Engineer: A phenylalanine sits on a target helix with two glutamates close by, so this site is both oily and acidic. The target is a bacterial HTH cro/C1-type domain-containing protein: MNMCNPPHPGEFITEIYLEPNGISGRHLAEKLGVAPSTLSRVLRSTYRVSPEMALRLSVAAGRSPESWLAMQGVYDLQVARRHVDLGQVGKLVFS

The starting design is a 64-residue minibinder: MSREFSPEEERLARFALIVYRRNAPAGPRDPATQEDYGLQLMALLLPELTREEALEAFEAALRQ

Structure prediction before any mutation:
């Protein structure tokens, strides 16, 4: 079953790492080595976690890069399911 | 009976519940769909757990 309303990685970062520890987004951006605006867009769920960001997050905060990308992929897939018309997509025939 | 979970596993299960409550579909429509959403969250957050372990950890978080 497809996940309904999956979390964006930004929500996960905020809820698990920032708020419980009193860590600011600016402080995390410094640890990640990225511009604060880049991280801010991820935290607001307006920018996707790239493979490079997933690697940086795995070092700075934890979890595997694959776990970060899986979370982003599930989110992206749900967004795409709302917008993509699959009615004209056919299956290949294999013999 | 119940499996003991590490403090990190318990923390992630509790935060799965927070995300579940924040992002779950509006209103209850189908209990099986809601259970699947919680289990899918646990699979994202703790992929090493079996389905049964994930359900147990999520339900334990609900009771707290």

Analyst: The structures and effects we discuss are a model's predictions, plausible but never measured.

Engineer: Binder I18, in helix 1, only grazes target E15. Is I18K predicted to gain affinity?

Analyst: Yes, predicted affinity improves. The lysine forms salt bridges with target E11 and E15, probably using charges that isoleucine cannot. This mutant becomes the running best, the base for further edits.

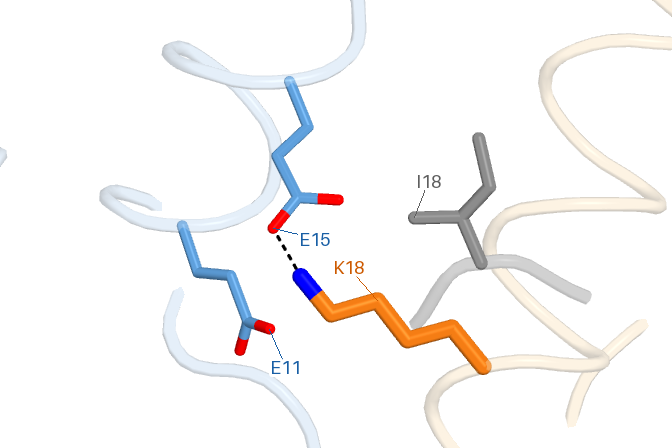
Binder edit I18K beside target E11 and E15, with the old side chain gray, the new one orange and target residues blue. These views use one predicted model apiece and draw its polar contacts as dashes; some don't hold up in repeat predictions, and the text doesn't count them.

Engineer: Binder Q40, in helix 2, rests against target M1. Does binding get worse or better with Q40S?

Analyst: Most likely neither, by prediction. Serine just brushes target M1 and M3, suggesting that the longer side chain adds little. Q40 stays.

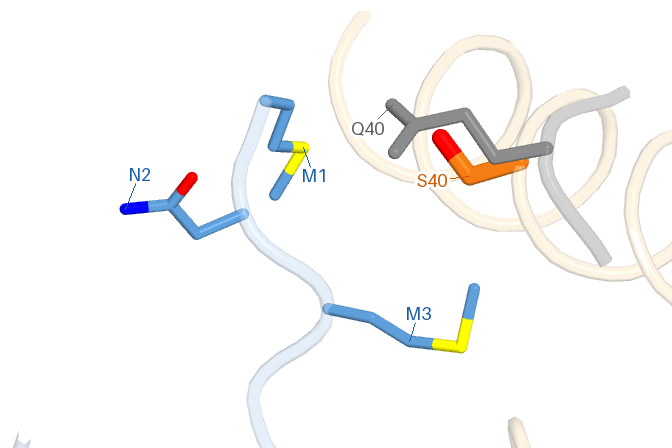
Q40S with target M1, N2 and M3.

Engineer: In the running best, Y37 of helix 2 has no lasting target contact. What does Y37L do to affinity?

Analyst: Raises it, in the model. Leucine meets target M3, as binder N23 now does too, so the smaller side chain may let that methionine settle between them. The edit is kept.

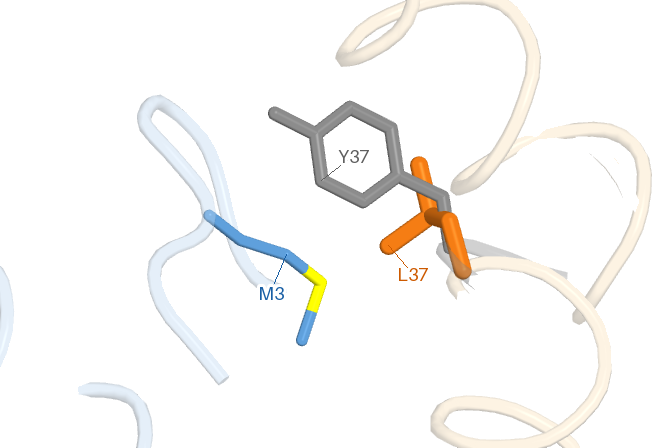
Y37L with target M3.

Engineer: Binder F15, in helix 1, lies against target P7, E11, F12, E15 and I16. Is F15M a gain-of-affinity edit?

Analyst: No, computed affinity falls sharply. Methionine loses target P7 and E15, and a flexible chain probably cannot fill this space as a broad ring does. F15 stays.

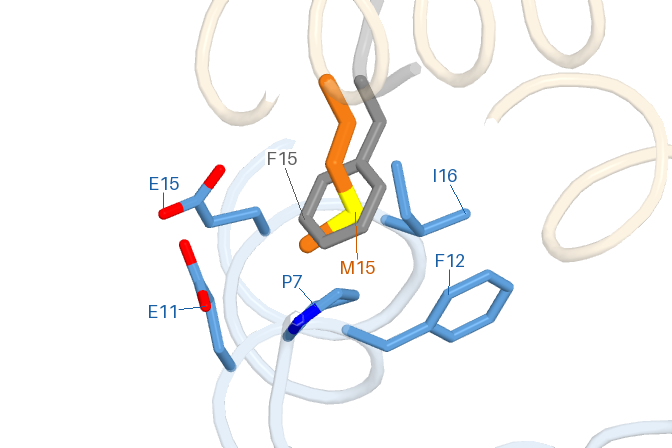
F15M among target P7, E11, F12, E15 and I16.

Engineer: Back at binder Q40, which touches target M1, is binding worse or better with Q40E?

Analyst: Neither is expected. Glutamate keeps that contact, and the position seems to tolerate a negative charge. The running best is unchanged.

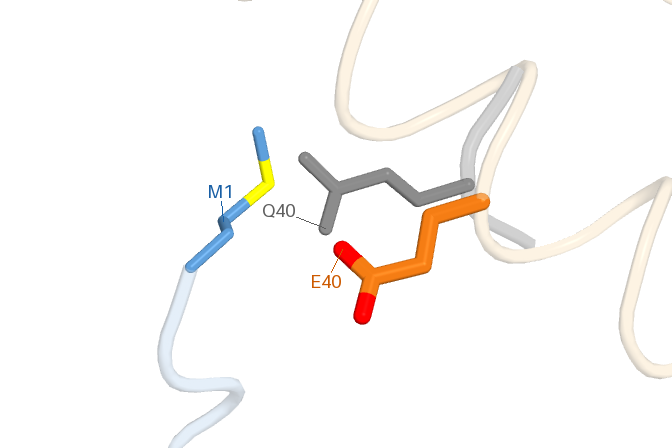
Q40E with target M1.

Engineer: Binder N23, in helix 1, touches target M3 and N5 and hydrogen-bonds to the backbone of C4 and N5. What does N23I do to affinity?

Analyst: Lowers it greatly, by prediction. Isoleucine touches target C4 and N5, but its side chain cannot hydrogen-bond, which is the likely cost. Binder L37 also loses target M3, and binder L44 loses target V74. N23 stays.

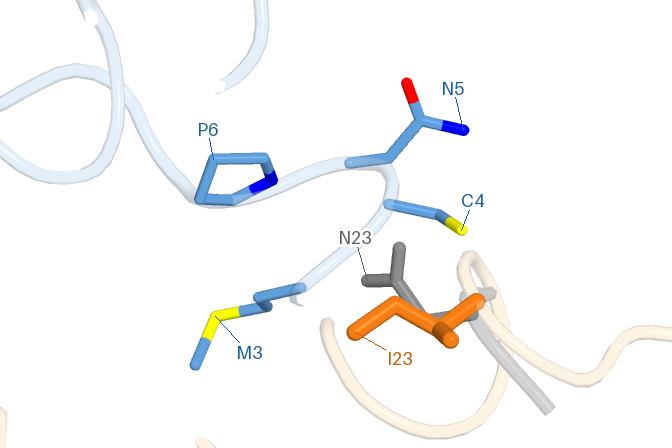
N23I beside target M3, C4, N5 and P6.

Engineer: Binder L12, in helix 1, touches target F12 and I16, binder F15 covers the patch around them, and binder L37 meets target M3. Do L12H, F15V and L37F together gain affinity?

Analyst: No, predicted affinity drops steeply, and the mutant is set aside. The model cannot place the binder reliably, leaving no contacts to interpret. Losing the F15 ring may contribute, as F15M suggests, but the edits cannot be separated.

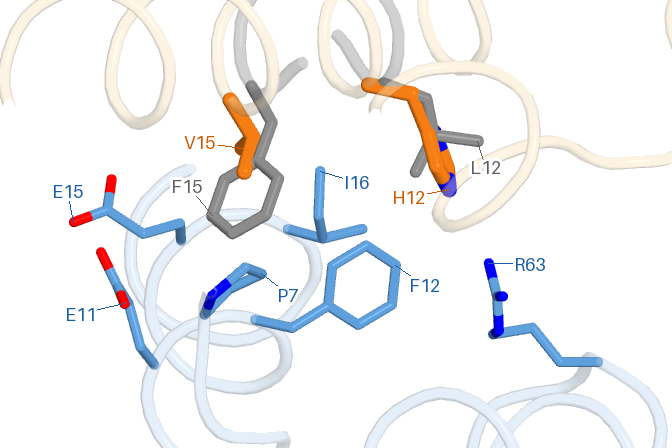
F15V and L12H with target P7, E11, F12, E15, I16 and R63.

Engineer: In binder helix 2, L41 touches target M3, and L44 touches target A70 and V74. Is binding worse or better with L41P and L44F, plus L12K at the contact with target F12 and I16?

Analyst: Worse, the model suggests, so none is kept. Binder K12 retains its partners but sits near positive target R63. Binder F44 touches target V74 and bonds through its backbone to R63, while binder P41 and L37 lose target M3. Charge repulsion and a proline straining the helix are both plausible causes.

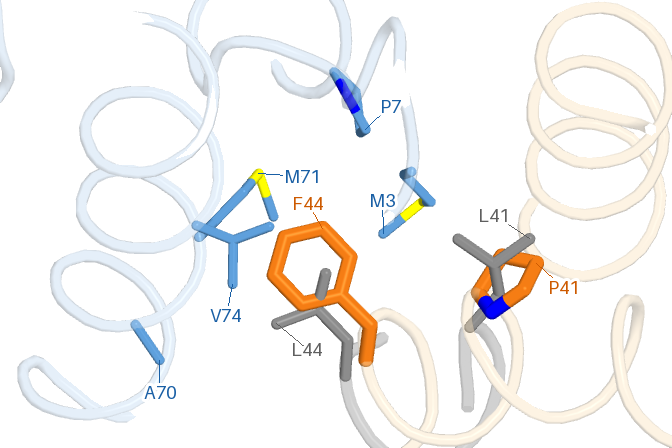
L44F and L41P with target M3, P7, A70, M71 and V74.

Engineer: Binder V19, in helix 1, rests on target P7, while binder L12 and L44 make the nonpolar contacts just described. What do L12Y, V19R and L44R do to affinity?

Analyst: Lower it substantially, in the prediction. Binder Y12 hydrogen-bonds to target R63, and binder R19 bonds to target N5 and P6 and pairs with E11. But the pose shifts, binder R44 scarcely reaches the target, and binder K18 and R22 lose bonds to target E11 and N5, respectively. The new polar contacts apparently fail to repay those displaced. None is kept.

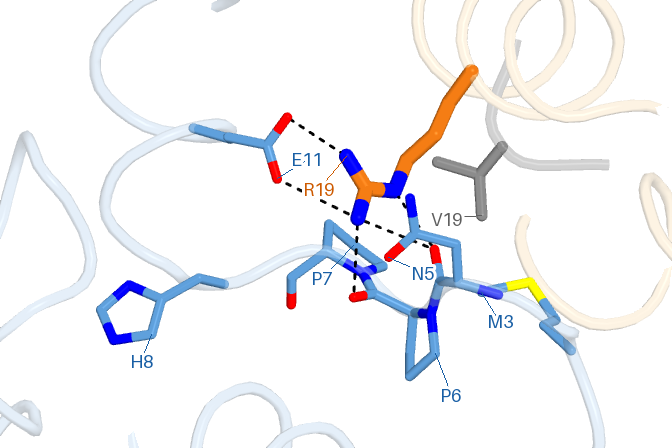
V19R with target M3, N5, P6, P7, H8 and E11.

Engineer: Is L12I alone, at the contact with target F12 and I16, a gain-of-affinity edit?

Analyst: Yes, modelled affinity improves. Isoleucine keeps both partners, while binder R11 gains a hydrogen bond to the backbone of target I16 and binder L45 reaches target M71. The different branching may seat the neighbors better. L12I joins the running best.

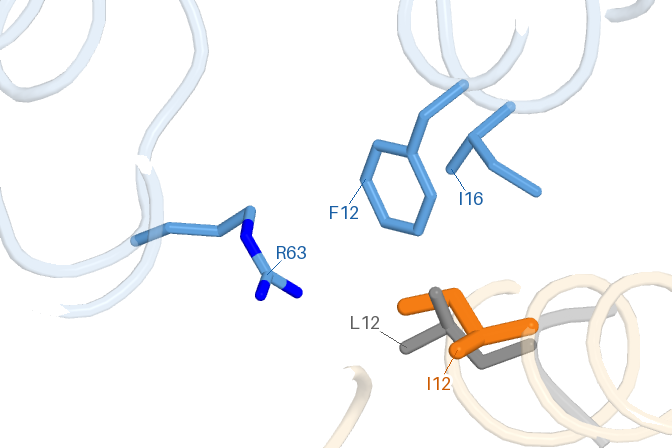
L12I with target F12, I16 and R63.

Engineer: Binder L45, in helix 2, touches target F12 and M71, and its backbone bonds to target R63. Does binding get worse or better with L45I?

Analyst: Worse, by prediction. All those contacts persist, so they do not explain the loss. The same swap can fare differently at two positions, and L45 stays.

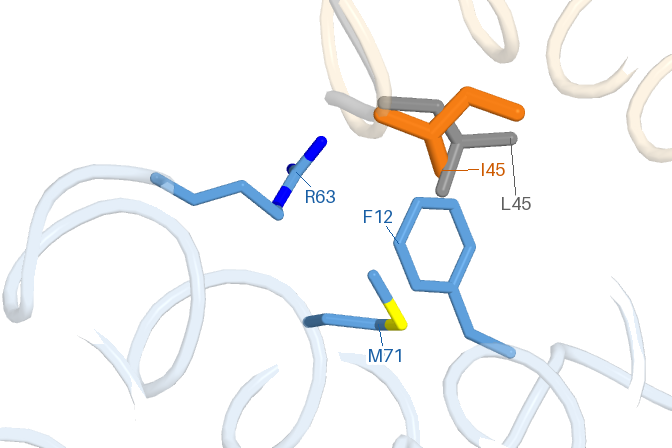
L45I with target F12, R63 and M71.

Engineer: Binder F15 covers the patch around target F12, binder K18 pairs with target E11 and E15, and binder Q40 touches target M1. What do F15H, K18G and Q40Y do to affinity?

Analyst: A large drop is predicted. Histidine hydrogen-bonds to target E15 but loses P7 and I16, and glycine gives up both salt bridges. Those losses probably outweigh added contacts such as tyrosine's with target M3, though no edit can be singled out. The running best stands.

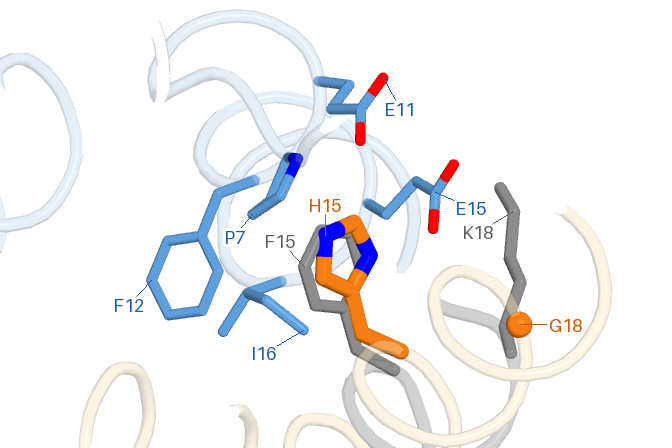
F15H and K18G with target P7, E11, F12, E15 and I16.

Engineer: Binder G27, in a loop, and D36, in helix 2, lack stable target contacts, while L41 touches target M3. Do G27V, D36A and L41I gain affinity?

Analyst: Yes, computed affinity improves, and all three carry forward. Valine rests on target M1, alanine grazes it, and isoleucine keeps target M3. Binder T33 also gains target M1, binder L37 moves there from M3, and binder A26 reaches target C4. Closer packing around the target's N-terminus may explain the gain, which belongs to the set.

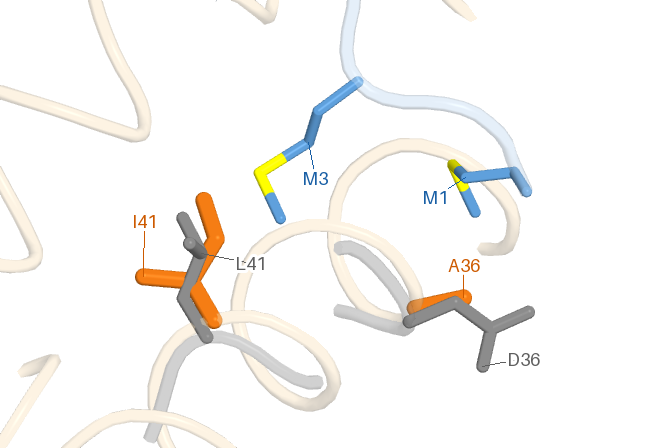
L41I and D36A with target M1 and M3.

Engineer: Binder T33, in helix 2, now leans on target M1. Is binding worse or better with T33A?

Analyst: Most likely neither, in the model. Alanine hardly reaches that methionine, but other binder residues around it may suffice. T33 stays.

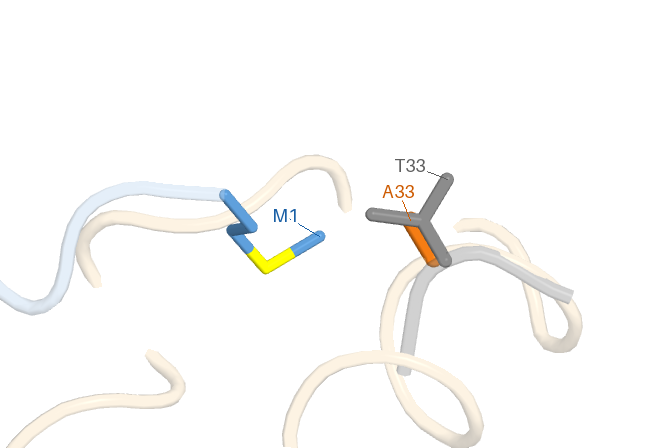
T33A with target M1.

Engineer: Binder R11, in helix 1, bonds to the backbone of target I16 and touches P20. What does R11K do to affinity?

Analyst: Nothing meaningful; predicted affinity holds steady. Lysine touches both residues without that hydrogen bond, and the backbone of binder L44 gains one to target R63. The arginine's bond seems dispensable or offset. R11 stays.

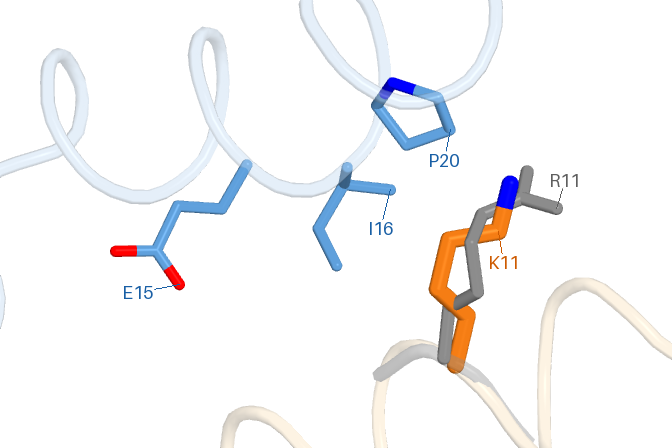
R11K with target E15, I16 and P20.

Engineer: Binder N23 bonds to the backbone of target C4 and N5, binder L45 meets target F12, M71 and R63, and binder loop residue P47 skims R63. Do N23F, L45W and P47Q gain affinity?

Analyst: No, expected affinity falls heavily, and no dependable bound arrangement emerges. Bulky rings may not fit at two positions already sensitive to change, but the blame cannot be divided. None is kept.

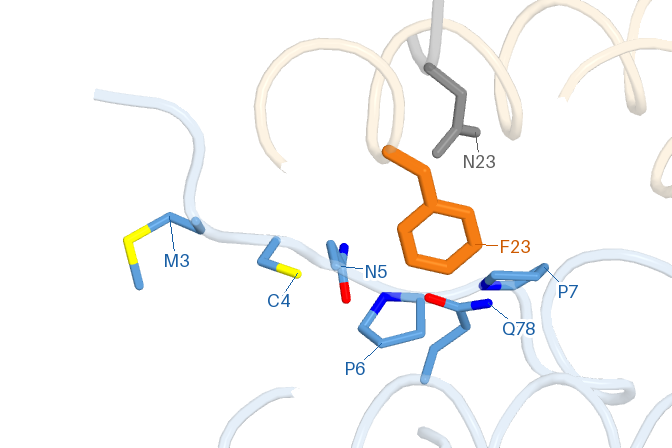
N23F with target M3, C4, N5, P6, P7 and Q78.

Engineer: N23Q lengthens the side chain that bonds to target C4 and N5 but keeps its amide. Is binding worse or better?

Analyst: Worse, the prediction says. Glutamine keeps the backbone bond to target C4 but loses N5, and binder A26 and T33 lose target C4 and M1, respectively. Reach appears to matter along with chemistry, so N23 stays.

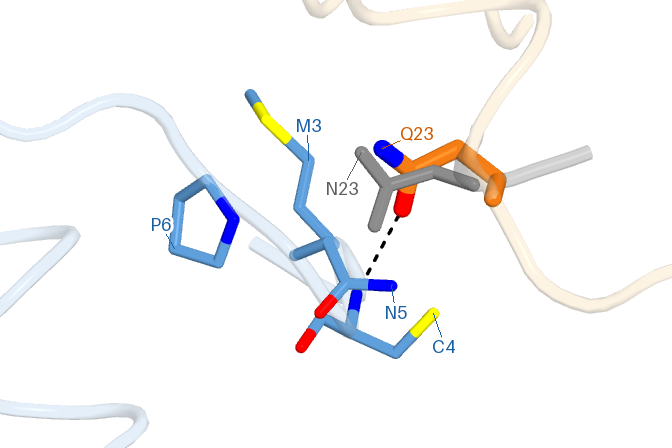
N23Q with target M3, C4, N5 and P6.

Engineer: Which design comes out best overall?

Analyst: The one carrying L12I, I18K, G27V, D36A, Y37L and L41I. It is predicted to bind far better than the start, with a confidently modelled interface: MSREFSPEEERIARFALKVYRRNAPAVPRDPATQEALGLQIMALLLPELTREEALEAFEAALRQ

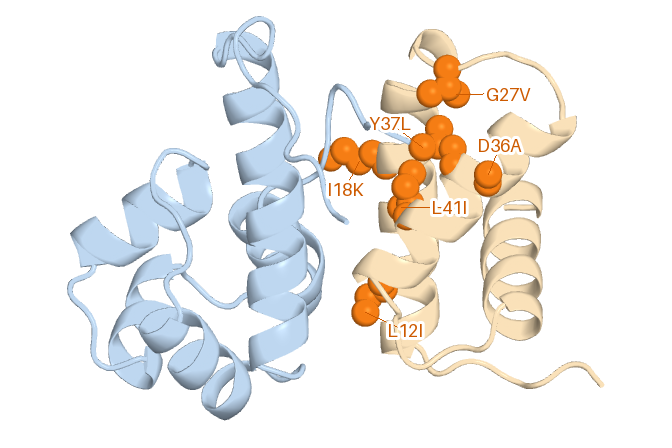
The whole final complex, with the target pale blue, the binder pale orange and side chains that differ from the start as orange spheres.

Engineer: What does this target want from a binder?

Analyst: On binder helix 1, the predictions favor phenylalanine at 15 and isoleucine at 12 against target F12 and I16, lysine at 18 for target E11 and E15, and asparagine at 23 for the backbone of target C4 and N5. Binder V19 covers target P7, and binder R22 adds a salt bridge to target E11.

On binder helix 2, they favor leucine at 45 against target F12 and M71, with binder L44 alongside. Around target M1 and M3, they favor binder L37 and the combination of V27, A36 and I41. Binder positions 11, 33 and 40 tolerate the single edits tried.

They argue against replacing binder F15, lengthening N23 or removing its amide, and changing the branching of L45. Less certainly, since these come only in combinations, they discourage proline within helix 2 and positive charge near target R63.